# Designing a nanobody against a YggL family protein from Cupriavidus

Target sequence: MKGAKRYNCRQRKKLRVGEFQEMGFEFSAELASDALALDRDDLIDSFLDEAVEANALLMGGGINDGVLAGFIISGALRGSVTPEQRQAVEQWLQASSIYENVQVRPLRDAWHGWS

Starting nanobody, numbered sequentially along the chain: EVQLVESGGGLVQPGGSLRLSCAASGRKGSVKSMAWFRQAPGQEREFVAGIDIYGGRELYADSVRGRFTNSRDNSKNTLYLQMNSLRAEDTAVYYCAASRIVVLFPNFSPDHFSYWGQGTLVTVSS

Folding the sequences together gives this model.
């Protein structure tokens, strides 16, 4: 953001910057070749139930061309993903026989810089 | 499973208005985002407007910005689309879509939505 104007607390909360920055992370995982025949919706539902929502998280993304990929944010209003929550998702994917080449990126801003 | 039922389509003259409704039922507590798409004859389904439940982020296609307004009644799990200043190019079947995933940034792909309604026809004609 250009310019020198500082925001007050109410403005920072509305804009989700400063102490109100909300963090999330990008991820990807490839379906193993023997998992390509599985129902994509069932796979997404299992991931959402067991890895995402079970850890109080939300996901944007899906499975395209045999790759589960997306962005995960906190399910808490105004919350950030913690390193422990990120690790839990990564561990779930790495423990799965369905997914390979798991990549879970560092935490980053969930609201800004998406273009 | 989530079931979506659209209503409110019809025939209207250019410059007129319509209000579409999409009622969600079934496993509605798991829905995280809802959106409107449309498909004109011979064209691919295109994003019109959407809203996520998490951050209240509203997204609009450029072709409808300023003319269409979406809103959601969370108590009834119903999505509305107020369409004003309608034009002939708005003629299409309008579909309601829902997902267990959030829309985090401009995403106009139908591939992000798992549940679809049957569609409601909007015809804008003199």
């Amino acid at each position: 953001m250009k310019g020198a104007k500082r925001y007050n607390c109410r403005q920072r909360k509305k804009l989700r910057v400063g102490e109100f920055q909300e963090m999330g992370f990008e991820f990807s995982a490839e379906l193993a070749s023997d998992a390509l025949a599985l129902d994509r919706d069932d796979l997404i539902d299992s991931f959402l139930d067991e890895a995402v929502e079970a850890n109080a998280l939300l996901m944007g993304g899906g499975i395209n061309d045999g790759v589960l990929a997306g962005f995960i944010i906190s399910g808490a209003l105004r919350g950030s993903v913690t390193p422990e929550q990120r690790q839990a998702v990564e561990q779930w994917l790495q423990a799965s026989s369905i997914y390979e080449n798991v990549q879970v990126r560092p935490l980053r801003d969930a609201w800004h810089g998406w273009s | 499973e989530v079931q979506l039922v659209e209503s409110g389509g019809g025939l209207v003259q250019p410059g007129g208005s319509l209000r579409l409704s999409c009622a969600a039922s079934g496993r509605k507590g798991s829905v995280k985002s809802m959106a409107w798409f449309r498909q004109a004859p011979g064209q691919e389904r295109e994003f019109v407007a959407g809203i996520d439940i998490y951050g209240g982020r509203e997204l609009y296609a450029d072709s409808v910005r300023g003319r269409f307004t979406n809103s959601r009644d969370n108590s009834k799990n119903t999505l509305y689309l107020q369409m004003n200043s309608l034009r002939a190019e708005d003629t299409a079947v309008y579909y309601c879509a829902a997902s267990r995933i959030v829309v985090l940034f401009p995403n106009f792909s139908p591939d992000h939505f798992s549940y679809w309604g049957q569609g409601t026809l909007v015809t804008v004609s003199s």

All structures and outcomes here are computed predictions, not measurements.

## 1. R100F, V102L and S114N

In the binder's CDR3, R100 forms salt bridges with the target's helical D45, D49 and E53 and rests against L48. Binder V102 touches target L58 and makes a backbone hydrogen bond with M59, while binder S114 grazes target D41. Together, R100F, V102L and S114N are predicted to destabilize binding greatly. No reliable pose emerges. Losing the charge at 100 is a plausible cause, but the replacements cannot be separated.

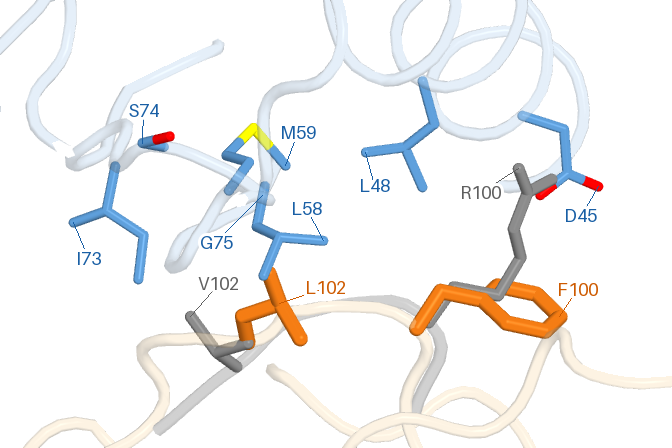
V102L and R100F overlaid on the earlier pose near target D45, L48, L58 and M59, with old side chains gray, new ones orange and target residues blue. These views use one predicted model apiece and draw its polar contacts as dashes; the discussion ignores those that don't recur across predictions.

## 2. K32R, G55S and D111R

The binder's K32, in CDR1, lies against target L58; its G55 (CDR2) and D111 (CDR3) make no lasting contact. With K32R, G55S and D111R, modelled binding appears diminished. The mutant's placement is uncertain, so contacts offer no explanation.

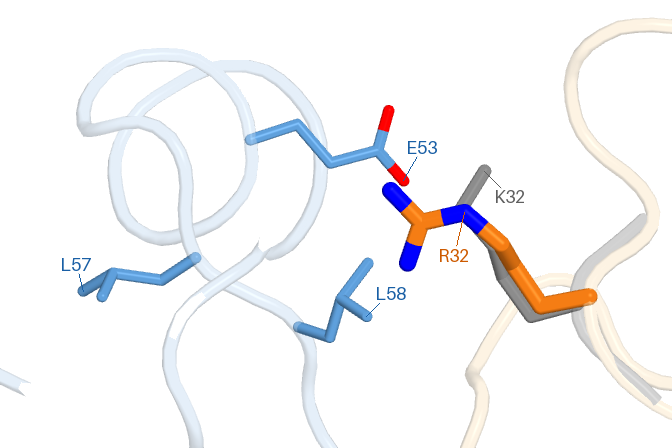
K32R overlaid on the earlier pose beside target E53, L57 and L58.

## 3. R100K, I101Y and L104W

Beside the salt-bridging R100, the binder's I101 and L104 touch target strand residues M59 and F71, respectively. Relative to the working design, R100K, I101Y and L104W give a much poorer predicted binder, with no dependable pose. Lysine keeps the charge but lacks arginine's broad hydrogen-bonding group, and the two larger aromatics may crowd the interface.

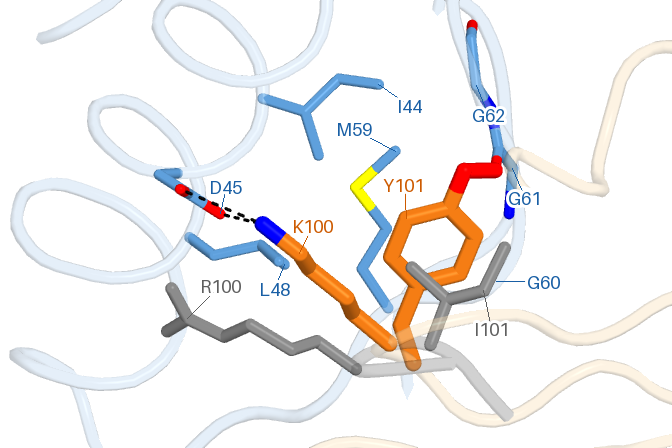
I101Y and R100K near target I44, D45, L48 and M59.

## 4. Y54S, I101M and F105V

The binder's Y54, in CDR2, lies against target L58, I73 and W111. In CDR3, I101 meets target M59, and F105 has no stable partner. The mutant carrying Y54S, I101M and F105V is predicted to underperform the working design badly. Its pose is unresolved; losing the tyrosine ring's hydrophobic surface may contribute.

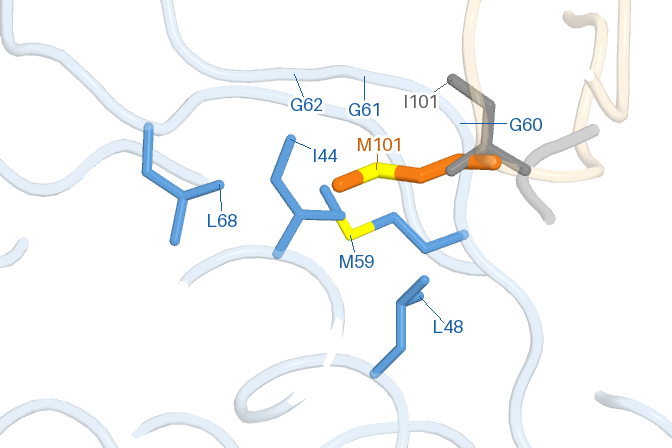
I101M near target I44, L48 and M59.

## 5. Y54D, R100L and V102Y

Y54D, R100L and V102Y alter the binder's contacts with the target's W111 patch, acidic helix and L58–M59 strand, respectively. The computed verdict is strongly destabilizing for binding. No convincing complex forms, possibly because a charge now faces hydrophobic residues while the acids lose their partner.

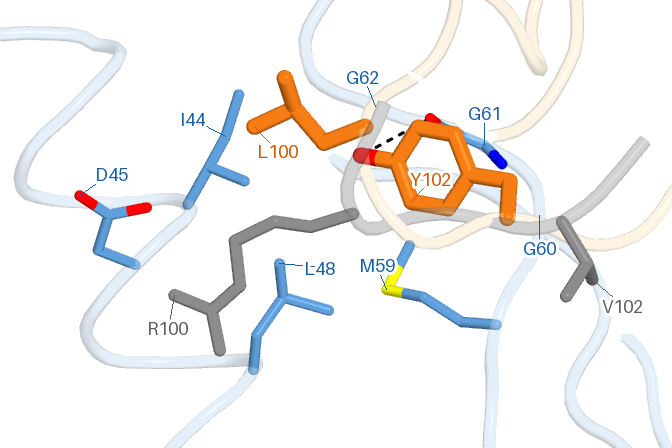
V102Y and R100L near target D45, L48, M59 and G60.

## 6. R27K

The binder's R27, in CDR1, only brushes target D45 and D49. In the presence of R27K, predicted binding appears essentially unaffected. Lysine makes no persistent contact, suggesting that this peripheral interaction contributes little here. The working design keeps R27.

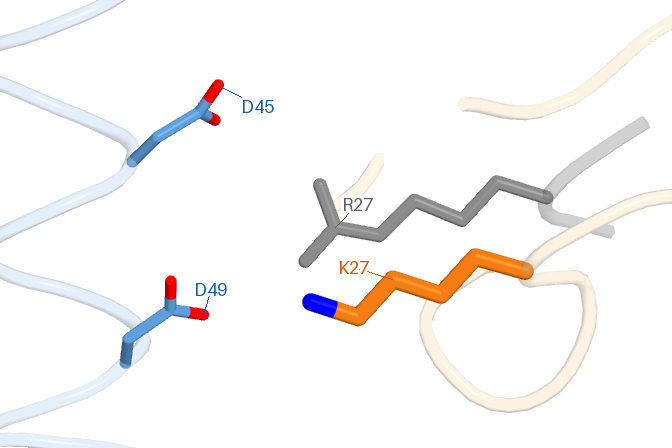
R27K beside target D45 and D49.

## 7. R100W

R100W alone replaces the binder arginine that bridges target D45, D49 and E53. It makes the nanobody a far poorer predicted binder than the working design, without a trustworthy pose. Tryptophan could cover target L48 but cannot balance the acids, so the salt bridges probably matter, although added bulk may also hurt.

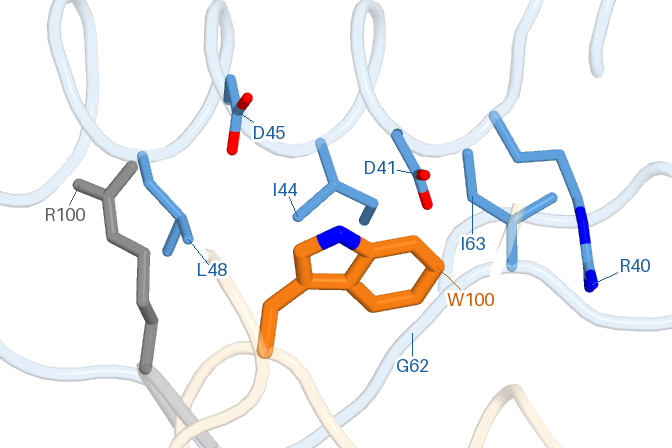
R100W near target D41, I44, D45 and L48.

## 8. R27K, Y54S and R100K

R27K and R100K shorten two binder side chains facing the acidic helix, and Y54S removes the ring against target L58, I73 and W111. This mutant underperforms the working design in the prediction and cannot be placed reliably. Since R27K alone is neutral, suspicion falls on the other two replacements.

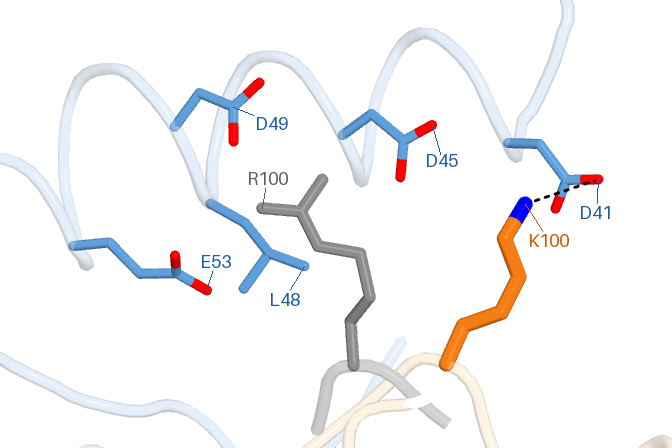
R100K near target D45, L48, D49 and E53.

## 9. K32R

K32R now stands alone, changing the binder lysine that touches target L58. It is predicted to be strongly destabilizing for binding, and the pose is uncertain. Charge is conserved, so arginine's bulkier tip may fit poorly. Why the predicted loss exceeds that of mutant 2, which also carries K32R, is unexplained.

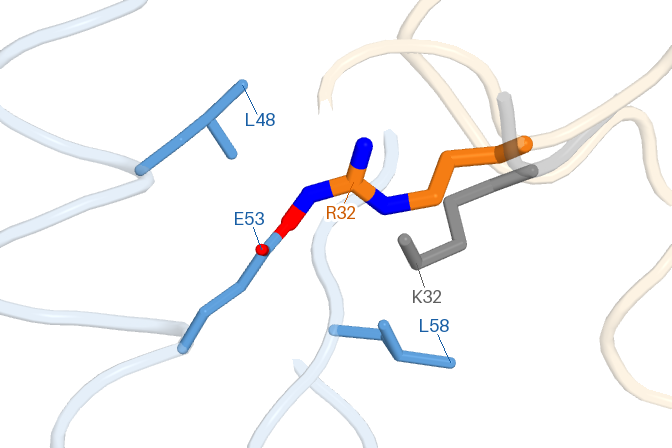
K32R near target L48, E53 and L58.

## 10. G55T, R100T and I101L

Binder G55 has no regular partner, R100 engages the target's three acids, and I101 touches target M59. With G55T, R100T and I101L, computed binding appears sharply diminished. No credible pose results. Short, neutral threonine cannot reproduce the salt bridges, which may mask any effect of the other replacements.

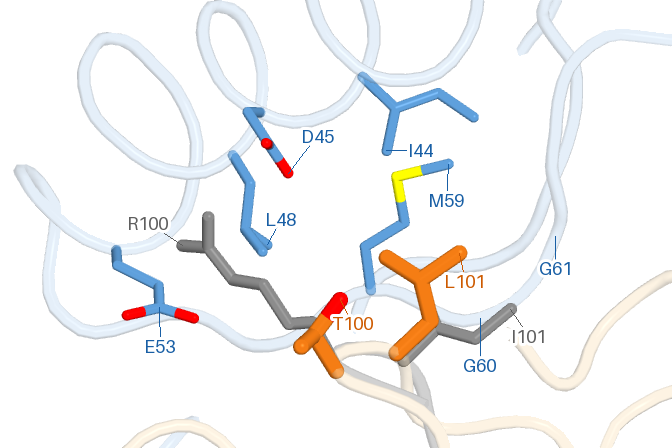
I101L and R100T near target D45, L48, E53 and M59.

## 11. I101L

By itself, I101L moves the branch point of the binder side chain touching target M59. Relative to the working design, it gives a better predicted binder. Leucine retains M59 and also reaches target L48, apparently fitting better between strand and helix. The loss in mutant 10 therefore probably arises from its threonines. This mutant becomes the working design.

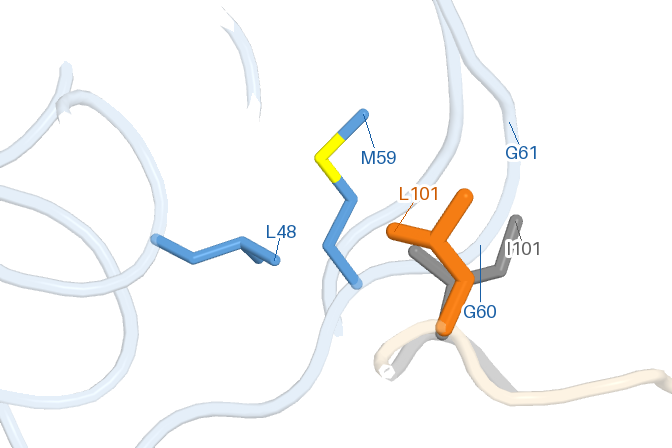
I101L near target L48, M59, G60 and G61.

## 12. K32M

In the new working design, binder K32 forms a salt bridge with target E53 as well as touching L58. The K32M mutant is predicted to underperform that design. Methionine keeps the L58 contact, and binder V102 gains packing against target M59, but the salt bridge disappears. Together with K32R, this suggests that both charge and shape matter, and K32 stays.

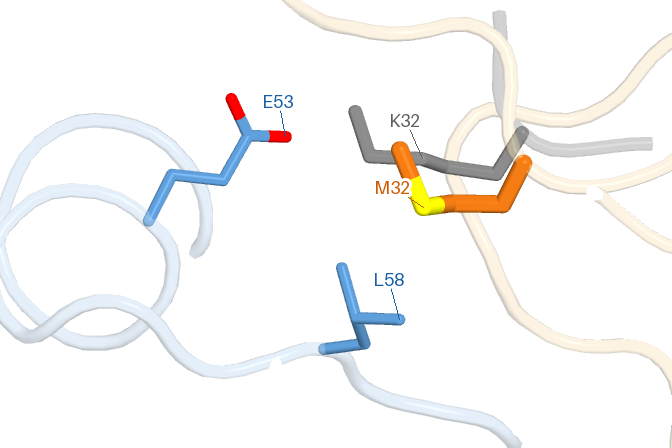
K32M beside target E53 and L58.

## 13. V102S

V102S replaces the binder valine that touches target L58 and hydrogen-bonds to the M59 backbone. The predicted effect is a large destabilization of binding, leaving no well-defined pose. Serine could still make the backbone bond, so a hydrophobic side chain is probably needed to hold this segment against the strand.

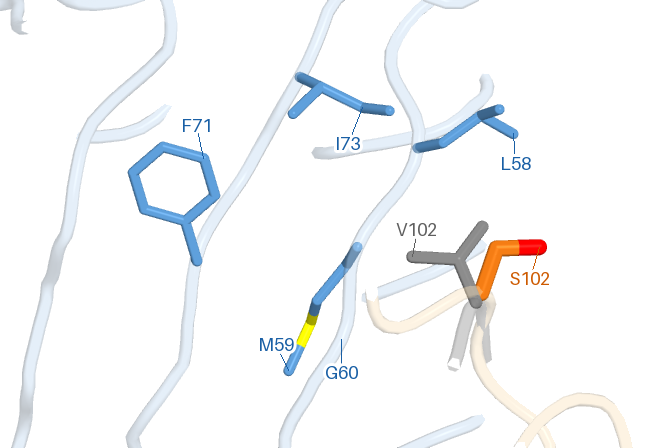
V102S near target L58, M59, F71 and I73.

## 14. I53P, R100S and L104N

Binder I53, in CDR2, has no consistent target contact, whereas R100 meets the acidic helix and L104 meets target F71. In the presence of I53P, R100S and L104N, modelled binding appears greatly diminished, and the pose is unreliable. Lost charge, lost hydrophobic contact and a loop constrained by proline could each contribute.

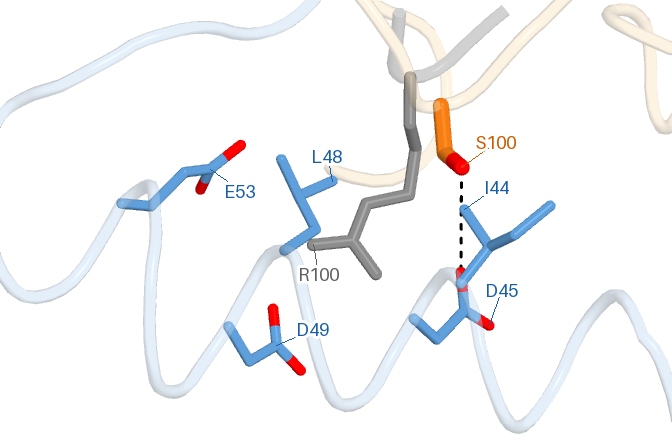
R100S near target D45, L48, D49 and E53.

## 15. G55R, V102F and D111E

Binder G55 lightly touches target W111, V102 sits on the target's L58–M59 strand, and binder D111 has no steady partner. Relative to the working design, G55R, V102F and D111E give a better predicted binder, and all three are kept.

F102 preserves the backbone bond and spreads across target L58, M59, G60, F71 and I73. R55 lies against target W111, as arginine often does with aromatic rings, while E111 makes no lasting contact. Binder Y54 leaves target I73 and hydrogen-bonds to the A110 backbone, and L101 gains target I44. Broader packing plausibly explains the improvement, though no replacement is isolated.

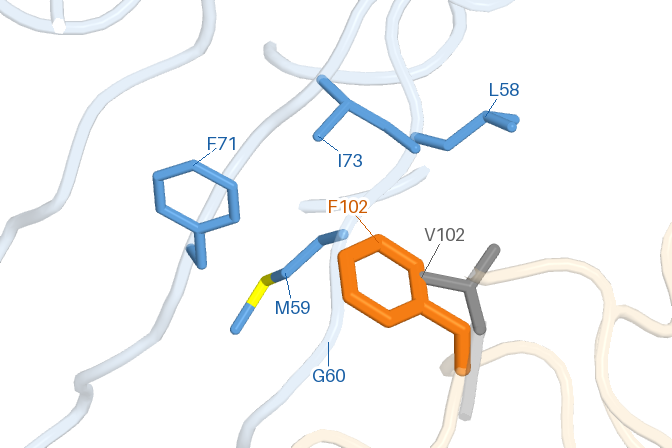
V102F near target L58, M59, G60, F71 and I73.

## What the target favors

Mutant 15, carrying G55R, I101L, V102F and D111E, is the best design overall. Its predicted binding is far better than the starting nanobody's, with moderate confidence in the interface.

Final sequence: EVQLVESGGGLVQPGGSLRLSCAASGRKGSVKSMAWFRQAPGQEREFVAGIDIYRGRELYADSVRGRFTNSRDNSKNTLYLQMNSLRAEDTAVYYCAASRLFVLFPNFSPEHFSYWGQGTLVTVSS

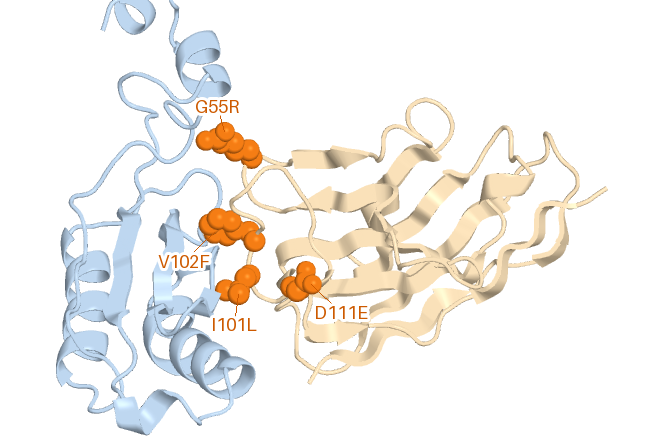
The final complex, with the target pale blue, the binder pale orange and side chains that differ from the start as orange spheres.

The predictions favor positive charge facing the target's acidic helix: binder R100 against D45, D49 and E53, and K32 against E53. Binder R27 also pairs with D49 in the final model, although lysine served equally well earlier.

Beside these charges, they favor hydrophobic side chains: leucine at 101 against target I44, L48 and M59, phenylalanine at 102 across the strands with its backbone bonded to M59, and leucine at 104 against target F71 and W114. In CDR2, Y54 and R55 engage the target's A110–W111 loop. Support for positions 54, 55 and 104, and for phenylalanine at 102, comes only from contacts and combined replacements.

The predictions argue against arginine or methionine at 32, serine at 102 and replacing R100. Every mutant lacking that arginine fares worse, although only R100W is tested alone.